Designing a minibinder against a Ruminococcus plasmid mobilization protein

The target is a plasmid mobilization protein from Ruminococcus sp.

Target sequence: MGENTRTIQLHFYVTEKENEIIKERMKQTEIINLSHYLRKMAISGEIFHLDMTDIKNVSRLLNSCSNNLNQYVRLAHETGSIYETDIEDLNERLTEVAKQFKVILKGFVKLMSMADDN

Starting binder: MPRRRRDDRDDREEREERRRRRERLREILNILFAIFQLIDEMQDGVKLAIRLRRDGGPSPEEYEALLKKFQSIKDKAKKIDKKVDDFEEKNQ

Computed backbone of the complex, before any changes:
């Protein structure tokens, strides 16, 4: 027997609704073979290991932005020299971070509704 | 009825795992909503700072209020960062 030969068979039952969901999700991929799809999802997929990297990066960027905002206000109070353009540049950066975070939040809310259906 | 007992135990273990998964998801969702609210507060603070400068200020009182607002935002950002780290450590 070669190491790459598939000799083990797995069996499990699904409801009709579960079967419809599986088929619909498979249609959203380029994978046509059901066994291949299930192997890929089981081997490469995450059951519930959230990738916290993006969330941590957003949190740390927000901490950096909050520190910069405090520094700009303190300097403006002490010197009268902070220009409106510096604050506007920070506002633009914060708006971009907010857009990226909204994408993350929308994806997570969708994941939550899928978990609650079980 | 050994087979029936084994099936009942497997069903209980599956329900408990689903419950634990839901609790973890709800905990991180609360963190994500806290981040969303903080971003909104930061955007409000920046808009206030811009408006006060355009209106010929800030006065000393307005600077003090703005500093207090951004200090509160900074404190919240630090607390959220800690919650994210604690969640990740707890769910390793």

All structures and outcomes here come from computed predictions, not from measurements of binding.

Should we expect L25F in the binder's first helix to leave binding intact, or change it? Prediction: leave it about intact. The leucine rests against target F48, F108 and M112, while the phenylalanine keeps M112 and trades the others for L111. Either hydrophobic side chain seems to suit this greasy patch. The starting design remains the baseline.

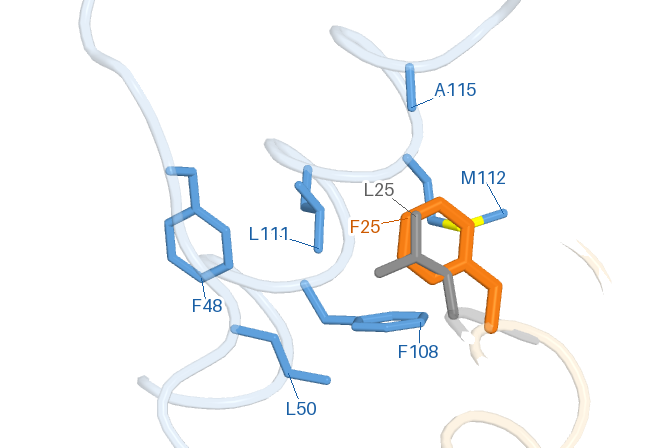
L25F near target F48, F108, L111 and M112, with the old side chain gray, the new one orange and target residues blue. Each close-up shows one of several predicted models, with close polar atoms joined by dashes; the text goes by what most predictions agree on, which may be fewer bonds.

What consequence does L29I have for binding? Prediction: binding becomes much weaker. Binder L29 lies against target F108 and M112, but the mutant cannot be placed reliably on the target. Isoleucine branches next to the backbone and may fit poorly here, though there are no new contacts to confirm this. L29 stays.

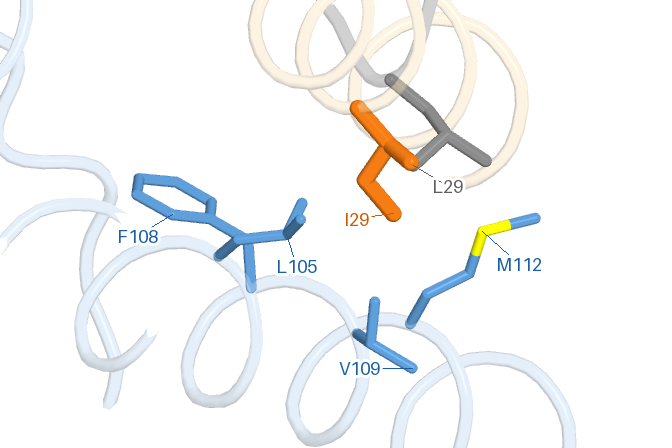
L29I beside target L105, F108 and M112.

How does L32I alter the way the binder recognises the target? Prediction: recognition is essentially unchanged. Both side chains nestle among target I55, F101, L105 and F108, so this hydrophobic site apparently accepts either shape. The baseline keeps leucine.

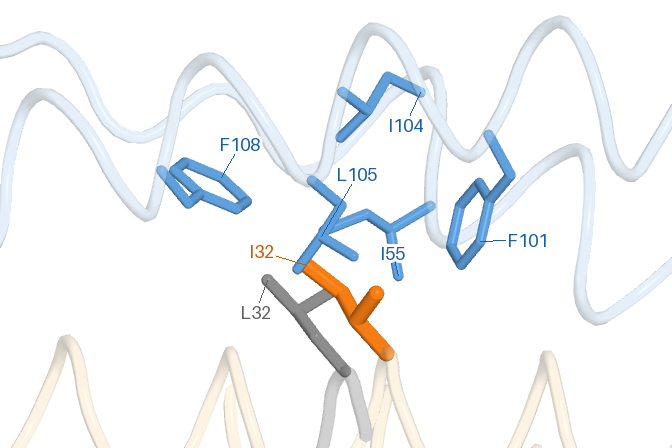
L32I among target I55, F101, L105 and F108.

Is A77L+I80H, in the second helix, likely to make the binder stickier? Prediction: no, likely far less sticky. Binder A77 sits against target N63 with a backbone hydrogen bond, and I80 only grazes target S59. The mutant yields no trustworthy complex. Leucine may crowd a close approach, or histidine may disturb the binder's own packing; their effects cannot be separated. Neither is kept.

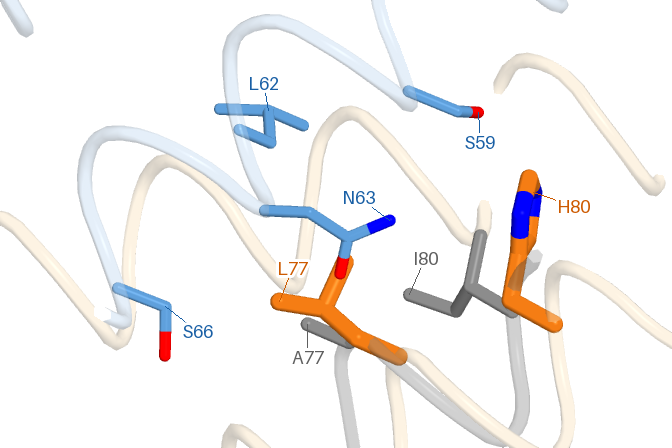
A77L+I80H facing target S59, L62, N63 and S66.

Does L67I reduce the binder's affinity? Prediction: no, affinity seems to increase. Isoleucine keeps leucine's contacts with target V73 and R74 and adds H77. Elsewhere, binder I35 meets target L62 and binder K74 meets target N70. The fit may be snugger, but the H77 and N70 contacts also appear with L25F without benefit, so they do not fully explain the gain. This mutant becomes the baseline.

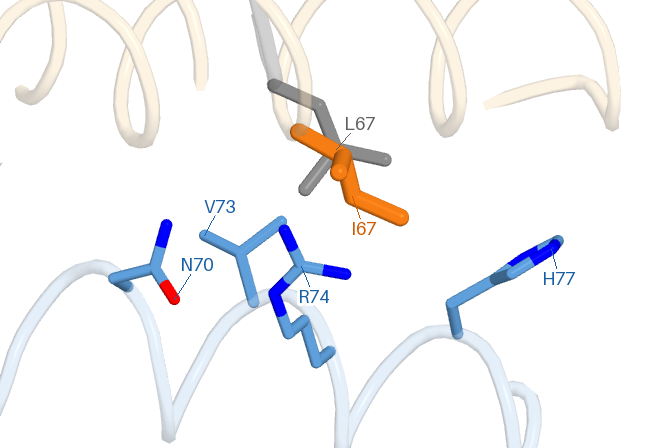
L67I beside target V73, R74 and H77.

Should we expect A77G+D81E to preserve binding, or change it? Prediction: change it, for the worse. Glycine loses alanine's hydrogen bond to target N63 and hardly reaches that residue, while the longer acid at binder position 81 moves its hydrogen bond from target S59 to N63. Binder I28 also loses target M52 and I55. Glycine's missing methyl group and tendency to loosen helices could matter, but this pair alone cannot assign blame. The baseline stands.

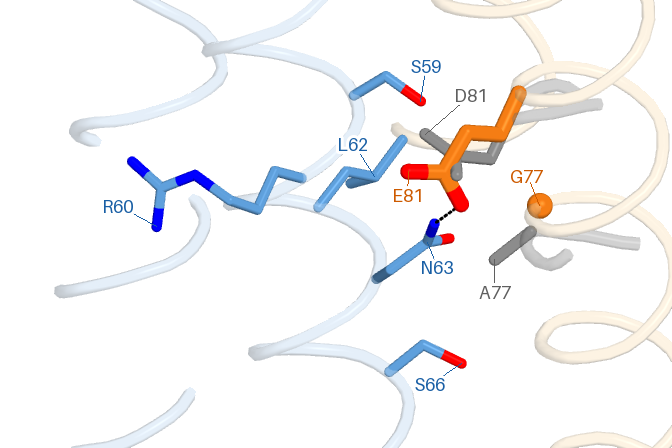
A77G+D81E near target S59, R60 and N63.

What does K74F do to binding? Prediction: binding becomes much weaker. The lysine lies along target N70, whereas the ring shifts to S66 and N67, and binder I35 loses target L62. This polar stretch of the target probably suits a flexible, charged side chain better than a rigid aromatic one. K74 stays.

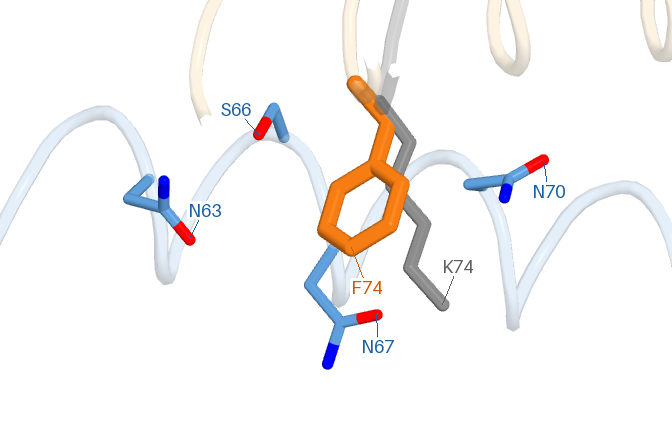
K74F facing target S66, N67 and N70.

How does L38N affect recognition of the target? Prediction: recognition improves. Binder L38 has no consistent partner on the target, but asparagine touches L62. Binder I35, V46 and L66 pick up target V58, L90 and V73, respectively, while binder L32 and I39 lose some contacts. With no new hydrogen bond to the target, the gain may reflect a slight resettling of the helices. The baseline now carries L38N+L67I.

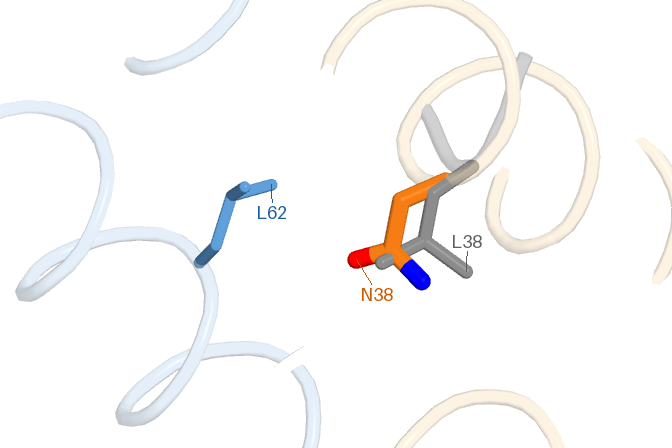
L38N next to target L62.

Is Q43R+L52F likely to make the binder stickier? Prediction: no, likely less sticky. Binder Q43 brushes target L94, and arginine only brushes L94 and A98. Binder position 52 makes no lasting contact as either residue. A charge beside hydrophobic surface could be unfavorable, but the contacts do not explain the loss or single out either replacement. Both are dropped.

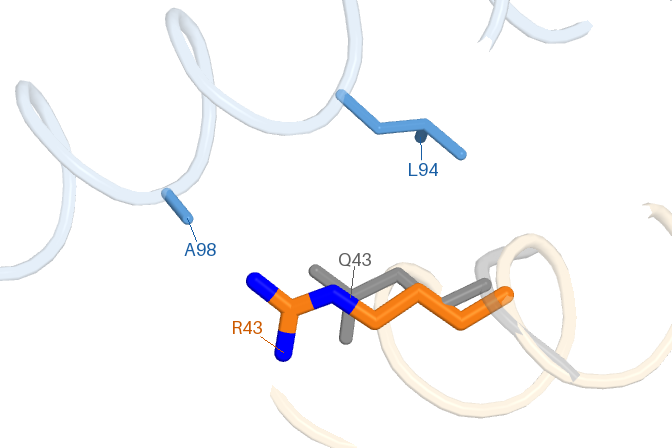
Q43R near target L94 and A98.

Does F70E reduce affinity? Prediction: yes, affinity seems to fall sharply. Binder F70 covers target L69 and V73 and has a backbone hydrogen bond with target N70. Glutamate retains only L69, and binder M42 loses its own contact with that residue. Putting a charge on this nonpolar patch is probably costly. F70 stays.

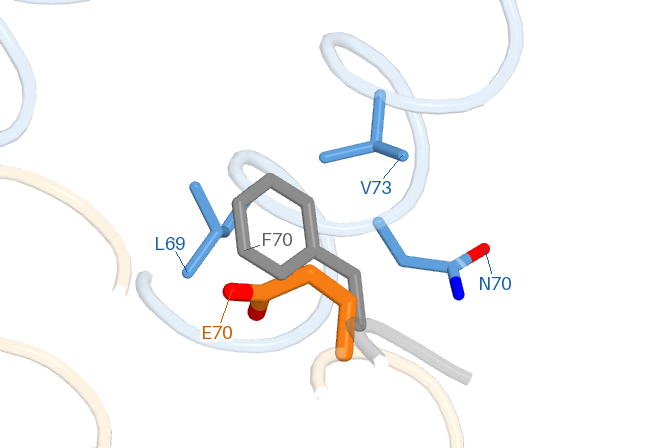
F70E against target L69, N70 and V73.

Should we expect E88Y to leave binding intact, or change it? Prediction: leave it about intact. Binder E88 forms a salt bridge with target K56, which tyrosine gives up to lean on target M52. The new hydrophobic contact may offset the loss, or the salt bridge may contribute little. The baseline keeps glutamate.

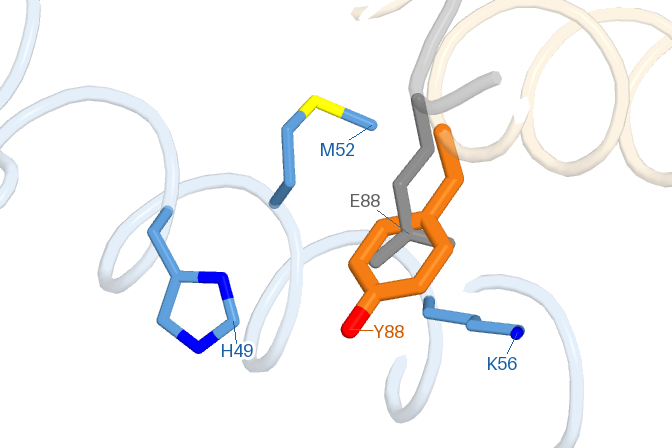
E88Y near target M52 and K56.

What consequence does F70Y have for binding? Prediction: binding becomes much weaker. Tyrosine preserves the contacts with target L69 and V73 and the backbone hydrogen bond with N70, and the only loss is between binder M42 and target L69. That hardly explains so large a drop. Together with F70E, it suggests that the site resists polar groups, even a hydroxyl. Phenylalanine is retained.

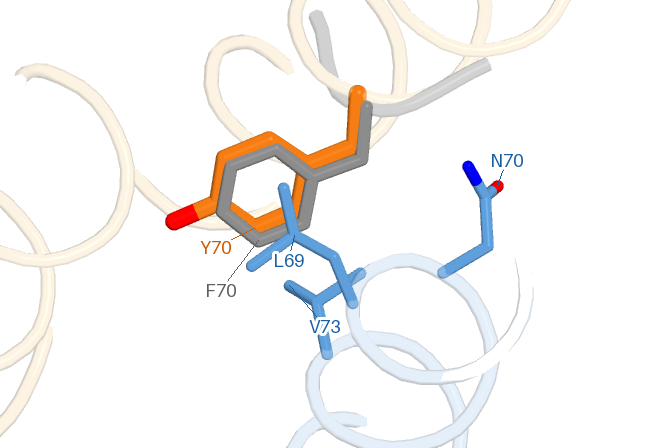
F70Y against target L69, N70 and V73.

How does R53S+Y63W alter recognition? Prediction: recognition improves. At binder position 53, serine keeps arginine's contact with target I82 and the hydrogen bond to its backbone. At position 63, tryptophan gives up tyrosine's hydrogen bonds to the backbone of target A76, G80 and S81, but spreads its contact beyond A76 and H77 to G80 and I82. The broader ring may cover this loop better, although neither replacement can be credited alone. Both join the baseline.

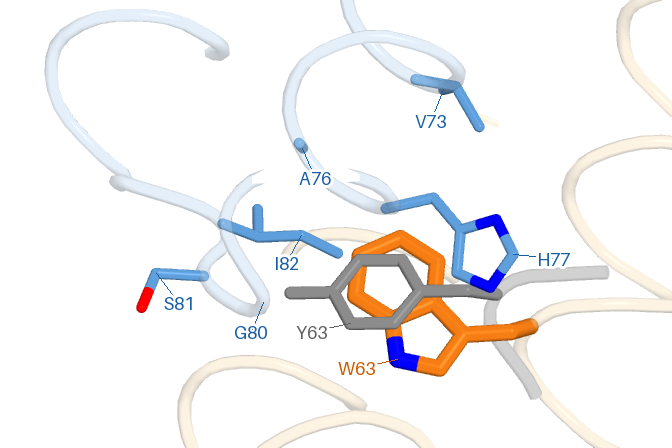
Y63W beside target A76, H77, G80 and I82.

Is R6D+I67L likely to make the binder stickier? Prediction: no, likely unchanged. Binder position 6 stays clear of the target despite the charge reversal. In this baseline I67 touches only target H77, and leucine adds V73 and R74 without evident benefit. Isoleucine's earlier advantage may therefore depend on its surroundings. The baseline is unchanged.

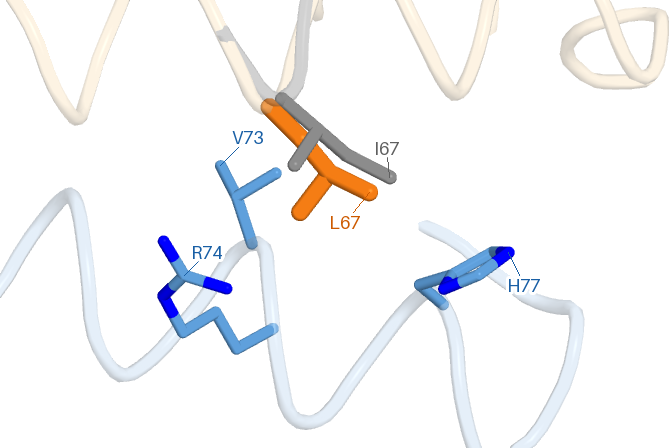
I67L beside target V73, R74 and H77.

Does R6D+I50L reduce affinity? Prediction: no, affinity seems steady. Binder position 6 again makes no lasting contact. Leucine at position 50 meets target E84 and I87 just as isoleucine does, and binder A49 gains I87. Either aliphatic shape seems adequate, and neither replacement is carried forward.

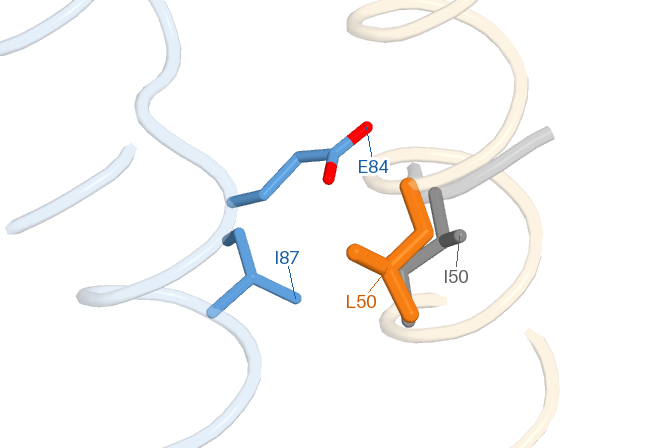
I50L near target E84 and I87.

Should we expect D81E alone to preserve binding, or change it? Prediction: preserve it, more or less. Aspartate's hydrogen bond to target S59 gives way to one with N63 and a contact with R60, while binder A77 loses its backbone bond to N63. These exchanges appear to balance. That points toward glycine as the problem in A77G+D81E, although the baseline has changed since then. D81 stays.

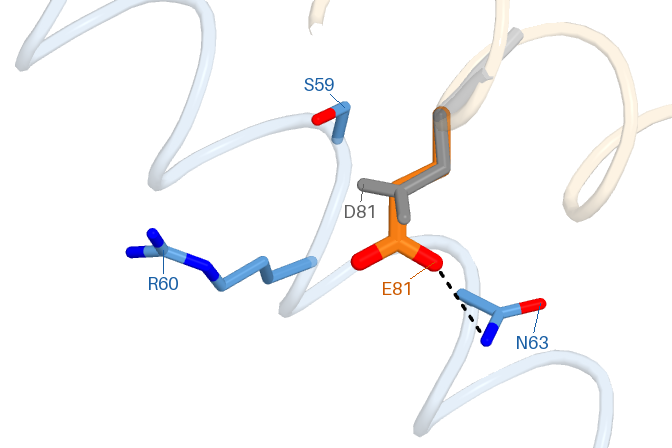
D81E near target S59, R60 and N63.

The best design overall carries L38N+R53S+Y63W+L67I. It is predicted to bind far better than the starting design, with a confidently modelled interface.

Final binder: MPRRRRDDRDDREEREERRRRRERLREILNILFAIFQNIDEMQDGVKLAIRLSRDGGPSPEEWEALIKKFQSIKDKAKKIDKKVDDFEEKNQ

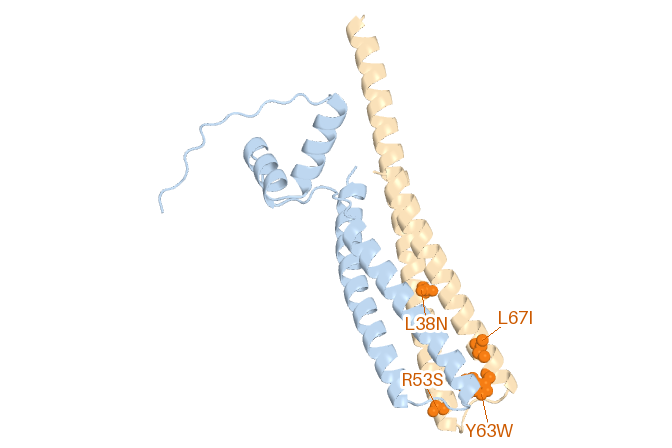
The whole final complex, with the target pale blue, the binder pale orange and side chains that differ from the start as orange spheres.

The predictions favor a long hydrophobic face on the binder's first helix. Binder L25, I28, L29, L32, I35 and F36 cover the patch around target F101 and F108, and I39, M42, V46 and I50 continue past target L62, L69, L94 and I87. Similar hydrophobic side chains are tolerated at binder positions 25, 32 and 50, but position 29 favors leucine over isoleucine, and position 38 favors asparagine over leucine.

On the second helix, the predictions favor phenylalanine at 70 over target L69 and V73, an aliphatic residue at 67 near target H77, and tryptophan at 63, together with serine at 53 on the first helix, against the loop around target I82. The target's polar stretch from S59 to N70 appears to suit the binder's lysine at 74, small alanine at 77 and either acid at 81, while the salt bridge from binder E88 seems replaceable. The changes to avoid are polar groups at 70, phenylalanine at 74, isoleucine at 29, and the pairs A77L+I80H, A77G+D81E and Q43R+L52F.